Engineer: The target is the YlxR domain-containing protein from Bowdeniella nasicola: MSDVVHVPERTCVGCRTRAPRDQLIRFVLREGRACYDPQAAASGRGAWLHPDETCRQAALRNRGMSRAFRTQVLAIDEITQ

The starting nanobody, numbered sequentially along its chain, is: DVQLVESGGGLVHPGGSLRLSCAASGRTSSIGTVGWFRQAPGKDREFVAAIVVLPGTTYYADSVQGRFTISRDNDKNSVYLQMNSLKPEDTAVYYCAARSTVFVSRKDEAYDYWGRGTQVTVSS

Predicted starting complex, target first:
């Protein structure tokens, strides 16, 4: 029997599966764009996504960011600086 | 610009271990993802492993899952590939590559910066 896991889970907006939050990256909505939140601490609603191209493309195809933020999302800002 | 230098390659018997290092210099704060690729003679370059610098999420090709471990030390300018239980089919030139985005890709054309490679040979 495995140990009890206390890591919160979030749903990836790309593949729509649950995963421990430490396996996902967080985005917040700023001026119509999903902006990468590297510290997972920015205010507002967060959207969570696996940091791979498969889930990035899935989120674009399924409008996953727009669904998560309940508004149209124009772009994903993915550059670290 | 970013420069990447691999080291740690060599000759090892099957079942052995090697640790590759990738040292980054230049504008390293712009690096979001680091990956390892390898190319055996006569074959296309193939994905081996990758790490997202923050939060540190790792990805592996199926052929190396459970045998190789990619990691980053507290000095965020270096990434390592620990290779255990090496097999003759792991023989290749290993390349370190980097992207400025936080999304891992298994396709080599997605990576902006490349090292010159380090040779790994697994032979009895």
């Amino acid at each position: 029997m495995s140990d009890v896991v206390h890591v919160p889970e979030r749903t990836c907006v790309g593949c729509r599966t649950r995963a421990p939050r430490d396996q996902l990256i967080r985005f917040v909505l700023r001026e119509g764009r999903a902006c990468y939140d590297p510290q997972a601490a920015a205010s507002g609603r967060g959207a969570w996504l696996h940091p791979d191209e498969t889930c990035r493309q899935a989120a674009l195809r399924n409008r996953g960011m727009s669904r998560a933020f309940r508004t149209q999302v124009l772009a994903i800002d993915e550059i670290t600086q | 610009d970013v420069q990447l230098v691999e080291s740690g390659g060599g000759l090892v018997h099957p079942g052995g271990s090697l640790r590759l290092s990738c040292a980054a210099s230049g504008r390293t704060s712009s690096i979001g993802t680091v990956g390892w690729f390898r190319q055996a003679p006569g074959k296309d370059r193939e994905f081996v492993a990758a790490i997202v610098v923050l939060p540190g999420t790792t990805y592996y090709a199926d052929s190396v899952q459970g045998r190789f471990t990619i990691s980053r030390d507290n000095d965020k300018n270096s990434v390592y590939l620990q290779m255990n239980s090496l097999k003759p089919e792991d023989t290749a030139v290993y390349y370190c590559a980097a992207r400025s985005t936080v999304f891992v890709s298994r396709k080599d054309e997605a990576y902006d910066y490349w090292g010159r490679g380090t040779q790994v040979t697994v032979s009895s």

All structures and binding effects here are computed, not measured.

Take F to D at binder position 103, in CDR3, where the ring contacts target I25, F27, L49, P51, D52, R56 and E78. Would predicted binding suffer?

Analyst: Yes, severely, and no reliable pose emerges. Aspartate probably leaves a hydrophobic pocket unfilled while bringing negative charge near target D52 and E78.

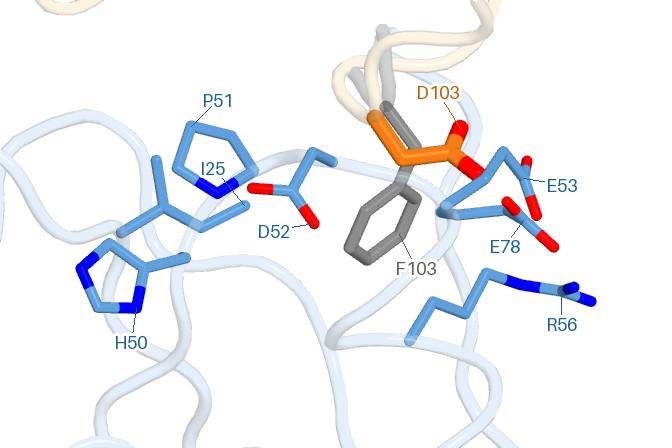
F to D at position 103, overlaid on the earlier pose near target I25, P51 and E78, with the old side chain gray, the new orange and the target blue. Only one of the repeated predictions is pictured each time, with dashes for its possible hydrogen bonds; some don't hold up in repeat predictions, and the text doesn't count them.

Engineer: Is Y to K at position 59, with V to K at position 104, expected to increase affinity? Y59, in CDR2, contacts target P51 and hydrogen-bonds to D52; V104 makes backbone hydrogen bonds with target P51 and E53.

Analyst: No, a large decrease is expected, with no dependable pose. Opposite charge alone seems insufficient here, though either lysine could be responsible.

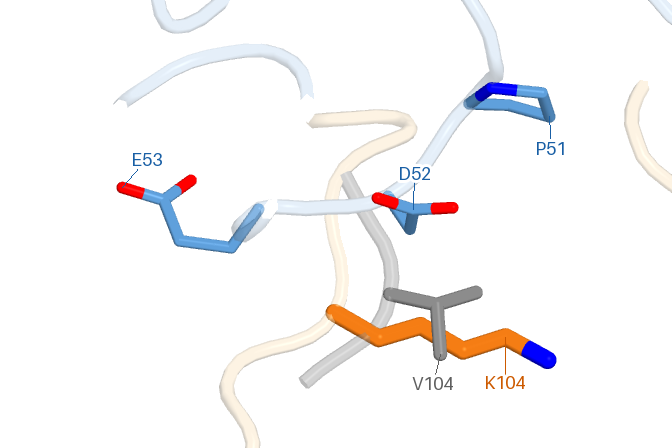
V to K at position 104, beside target P51, D52 and E53.

Engineer: Can L to M at position 54 be regarded as beneficial? This CDR2 leucine rests against target P38, and its backbone hydrogen-bonds to Y36.

Analyst: No, it is predicted to be inconsequential. Methionine keeps the P38 contact without the hydrogen bond, suggesting that bond matters little. The parent sequence stays.

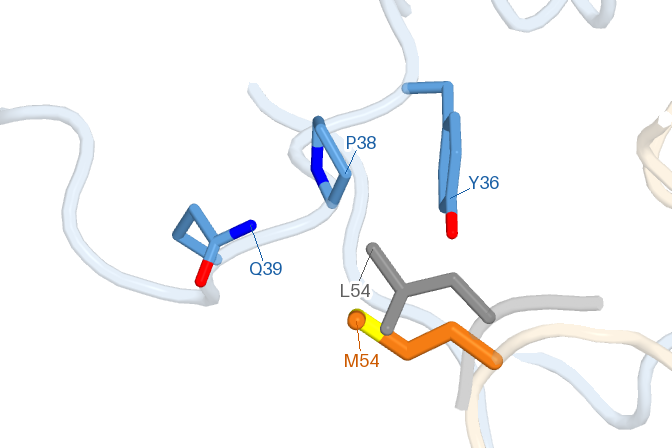
L to M at position 54, near target Y36 and P38.

Engineer: Assume G to P at position 32, L to V at position 54 and F to I at position 103. G32, in CDR1, only grazes target T80. Is binding predicted to drop?

Analyst: Yes, it is predicted to drop. V54 keeps leucine's contacts, but P32 has no lasting partner, and binder P55 loses target I25. I103 touches target P51, D52, E53 and R56 but misses I25, F27 and L49. Shallower pocket filling may contribute, though nothing is isolated.

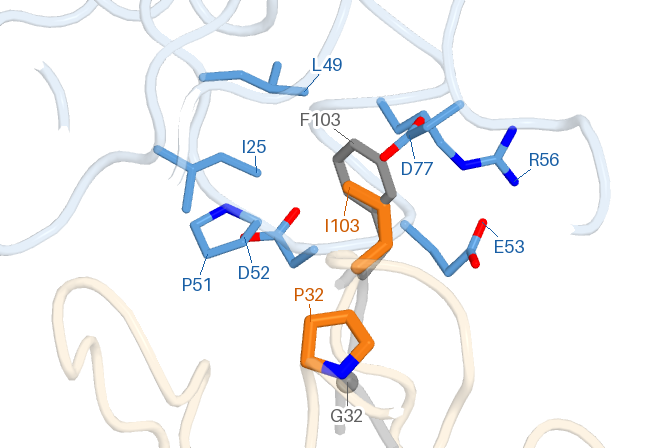
F to I at position 103 and G to P at position 32, with target I25, L49 and P51.

Engineer: Tighter or looser after G to L at position 32, by target T80, with F to I at position 103 in the pocket?

Analyst: Neither, in the prediction, so the parent sequence stays. I103 again misses the hydrophobic residues deeper in, but L32 reaches target Y36, I79 and T80, which may compensate.

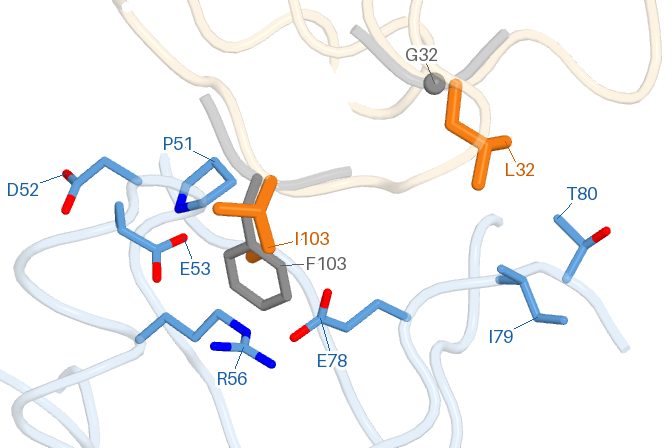
F to I at position 103 and G to L at position 32, with target P51, I79 and T80.

Engineer: If those same sites took G to T at position 32 and F to H at position 103, would binding suffer?

Analyst: Yes, heavily, by prediction, and the pose becomes uncertain. Histidine may be too polar for the pocket, although threonine could share the blame.

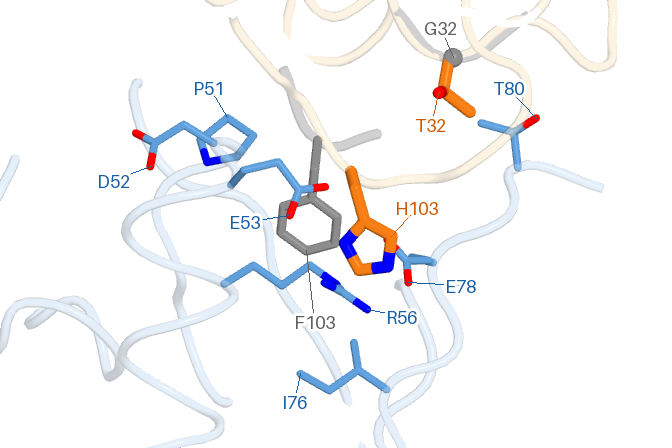
F to H at position 103 and G to T at position 32, overlaid on the earlier pose near target P51, E78 and T80.

Engineer: Is S to E at position 30 expected to increase affinity? This CDR1 serine's backbone hydrogen-bonds to target T80.

Analyst: No, essentially no change is expected. Glutamate makes no persistent contact, so that bond looks dispensable. The parent sequence stands.

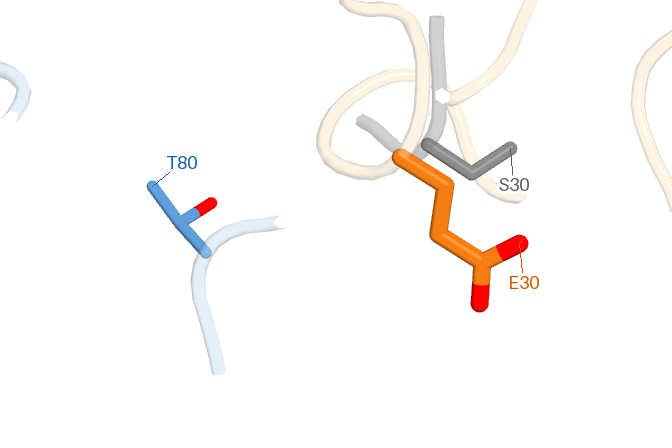
S to E at position 30, near target T80.

Engineer: Can V to R at position 104, whose backbone pairs with target P51 and E53, be considered beneficial?

Analyst: No, it is predicted to be highly detrimental, leaving no trustworthy pose. Despite the acidic neighbors, a long charged side chain probably disturbs the backbone pairing, which would also fit the lysine candidate.

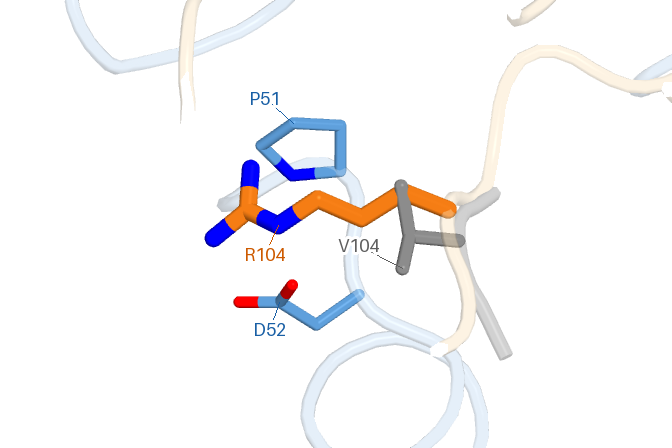
V to R at position 104, beside target P51 and D52.

Engineer: Assume S to G at position 100 and V to I at position 102, both in CDR3. S100 skims target E78, I79 and T80; V102 contacts I25 and Y36 and pairs backbones with E78. Is binding predicted to drop?

Analyst: No, it's predicted to rise, and this becomes the parent sequence. G100 remains marginal. I102 keeps valine's contacts and adds target F27, E78 and T80, while binder F103 gives up F27. The extra methylene plausibly fills space better, but glycine may also contribute.

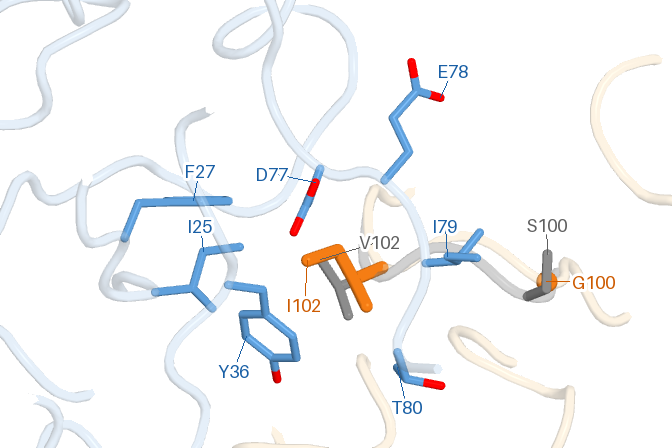
V to I at position 102 and S to G at position 100, with target I25, F27, Y36 and E78.

Engineer: Tighter or looser after L to F at position 54, by target Y36 and P38, and Y to W at position 59, by P51 and D52?

Analyst: Looser, as modelled. F54 preserves leucine's contacts. W59 adds target H50 but lacks the hydrogen bond to D52, and binder V104 loses touch with D52. Those losses may explain it.

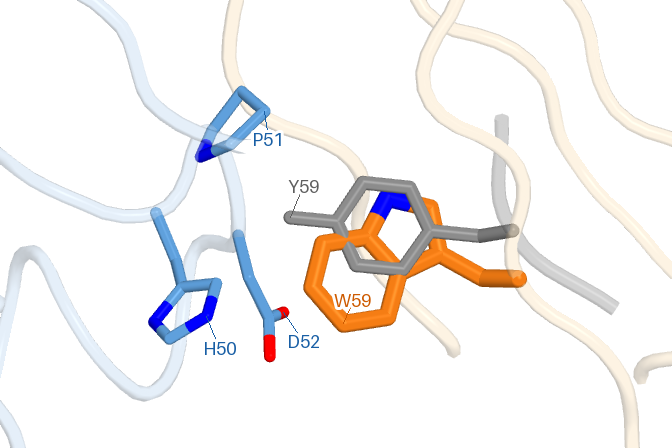
Y to W at position 59, with target H50, P51 and D52.

Engineer: If F to N at position 103 replaced the ring lying against target I25, L49 and P51, would binding suffer?

Analyst: Yes, a steep loss is predicted, with no credible pose. Asparagine is neutral, so the trouble with aspartate probably goes beyond charge: both are small and polar.

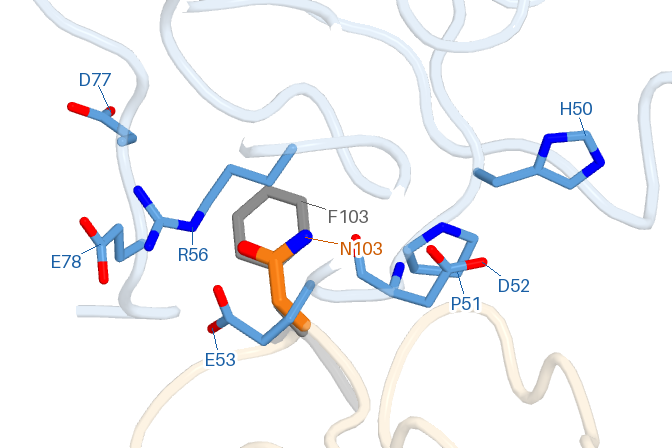
F to N at position 103, overlaid on the earlier pose near target P51, R56 and E78.

Engineer: Is S to Y at position 30, with Y to H at position 59, expected to increase affinity? S30 now has no stable partner; Y59 still hydrogen-bonds to target D52.

Analyst: No, a large decrease is expected. Y30 reaches target Q81, but H59 only brushes P51 and D52, and binder I102 loses T80. Histidine may be too short to do tyrosine's job, though the replacements aren't separated.

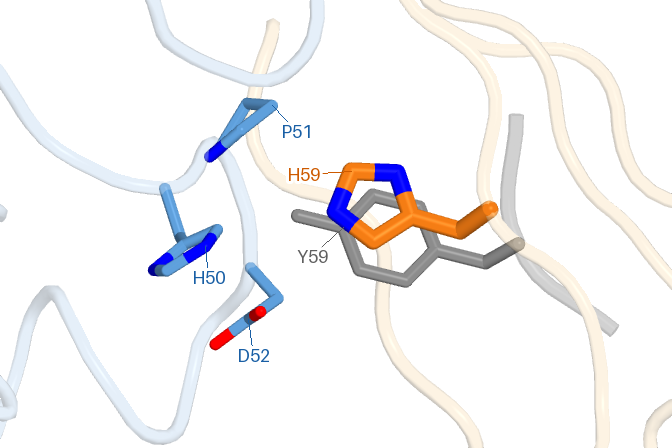
Y to H at position 59, with target H50, P51 and D52.

Engineer: Can L to A at position 54, by target Y36 and P38, with I to R at position 102, against I25, F27 and Y36, be called beneficial?

Analyst: No, the pair is computed to be inconsequential and isn't kept. A54 loses contact. R102 leaves target I25 and F27, but hydrogen-bonds to Y36 and pairs backbones with I79, while binder P55 gains Q23 and P51. The new contacts may offset the losses.

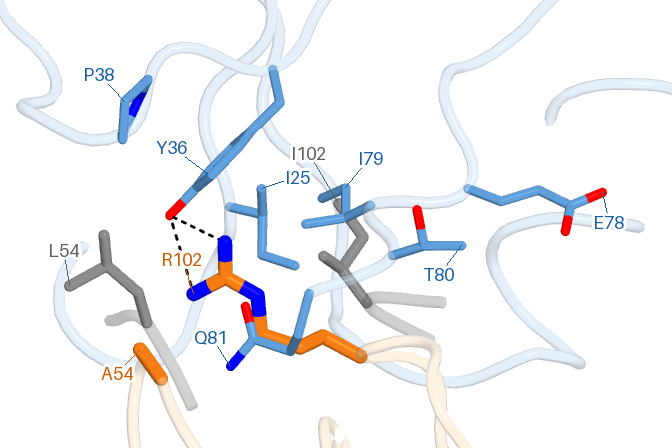
I to R at position 102 and L to A at position 54, with target Y36, P38 and I79.

Engineer: Assume S to A at position 29, L to H at position 54 and G to A at position 100. S29 and G100 skim the target's tail around T80; L54 meets Y36 and P38. Is binding predicted to drop?

Analyst: No, it's predicted to stay level, so the parent sequence remains. Neither alanine holds a contact, H54 only grazes target I25 and Y36, and binder I102 loses its backbone pairing with E78. The contacts don't explain why this costs so little.

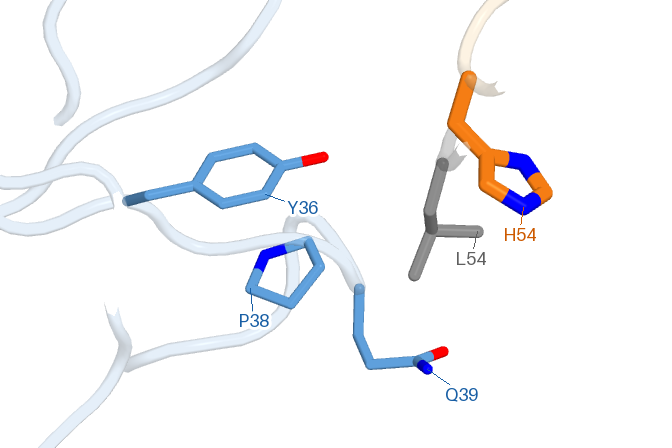
L to H at position 54, near target Y36 and P38.

Engineer: Tighter or looser after L to I at position 54, P to Y at position 55 and Y to E at position 59? The old residues touch target P38, I25 and D52, respectively.

Analyst: Far looser, by prediction, with no convincing pose. Glutamate may repel target D52, and removing proline may reshape CDR2; the causes can't be separated.

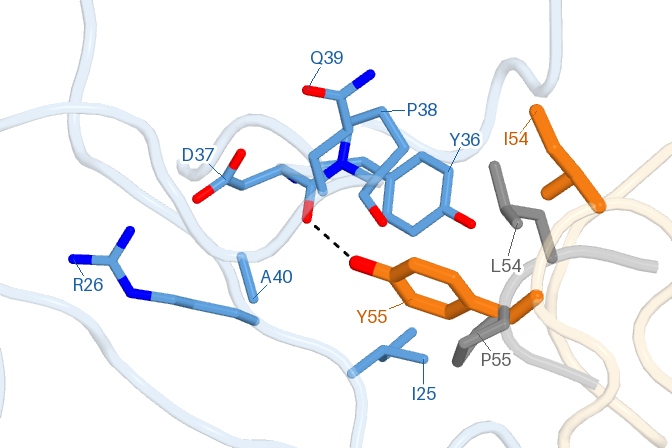
P to Y at position 55 and L to I at position 54, with target I25, Y36 and P38.

Engineer: If we made T to I at position 57, G to T at position 100 and F to W at position 103, would binding suffer? T57, in CDR2, contacts target Q23 and P51, G100 skims E78 to T80, and F103 occupies the pocket.

Analyst: No, predicted binding improves, making this the parent sequence. I57 adds target L24, T100 stays peripheral, and W103 reaches F27 and hydrogen-bonds to E78. More hydrophobic contact may help, but this candidate alone can't assign credit.

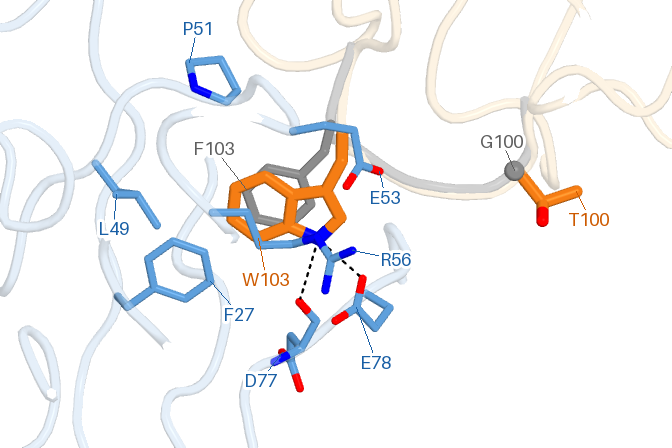
F to W at position 103 and G to T at position 100, with target F27, L49 and E78.

Engineer: Is W to F at position 103, replacing the ring that touches target F27 and bonds to E78, expected to increase affinity?

Analyst: Yes, an increase is expected, and it is carried forward. F103 gives up F27 and that bond but regains target D52, while binder T101 now hydrogen-bonds to E78 and R99 settles against E53. The smaller ring seems to seat the loop better. The previous gain therefore points to I57, T100 or both.

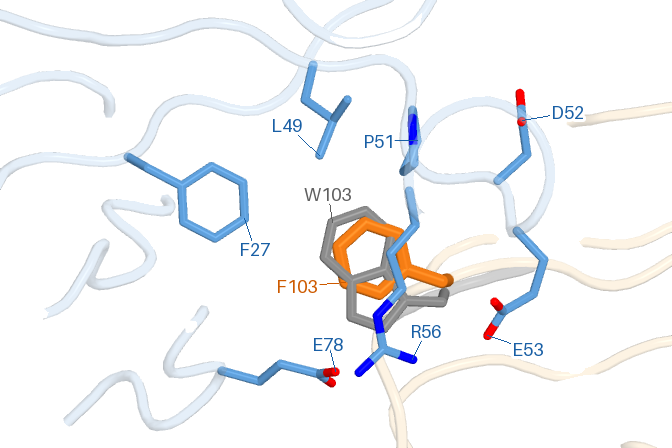
W to F at position 103, with target F27, D52 and E78.

Engineer: Can L to F at position 54, Y to F at position 59 and T to Y at position 100 be regarded as beneficial? L54 bonds to target Y36, Y59 bonds to D52, and T100 grazes E78.

Analyst: No, they are predicted to be detrimental. F54 and Y100 add no contacts, and binder R99 packs less against target E53. F59 still touches P51 and D52 but lacks the hydrogen-bonding hydroxyl, a plausible though unisolated cause.

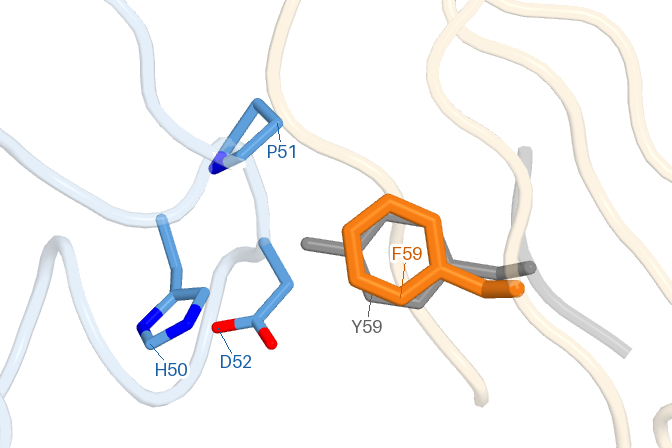
Y to F at position 59, with target H50, P51 and D52.

Engineer: Which design comes out best?

Analyst: The one carrying T to I at position 57, S to T at position 100 and V to I at position 102. It has a confidently modelled interface and is predicted to bind far better than the start: DVQLVESGGGLVHPGGSLRLSCAASGRTSSIGTVGWFRQAPGKDREFVAAIVVLPGITYYADSVQGRFTISRDNDKNSVYLQMNSLKPEDTAVYYCAARTTIFVSRKDEAYDYWGRGTQVTVSS

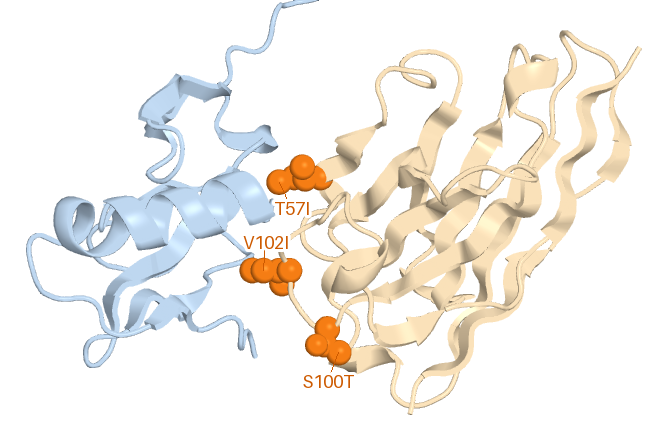
The final complex, with the target pale blue, the binder pale orange and the changed side chains as orange spheres.

Engineer: What does this target want from a binder?

Analyst: The predictions favor phenylalanine at binder position 103, against target I25, L49 and P51, ahead of tryptophan. Beside it they favor compact V104, pairing backbones with target P51 and E53, and isoleucine at 102, against I25 and Y36. Binder R99 forms a salt bridge with target E53 and T101 bonds to E78, though neither was varied.

In CDR2, they favor isoleucine at 57, against target Q23, L24 and P51, and tyrosine at 59, bonding to D52, although both were only changed alongside other positions. Binder positions 30 and 54 look tolerant. The predictions argue against small polar residues at 103, long positive ones at 104, and giving up tyrosine at 59.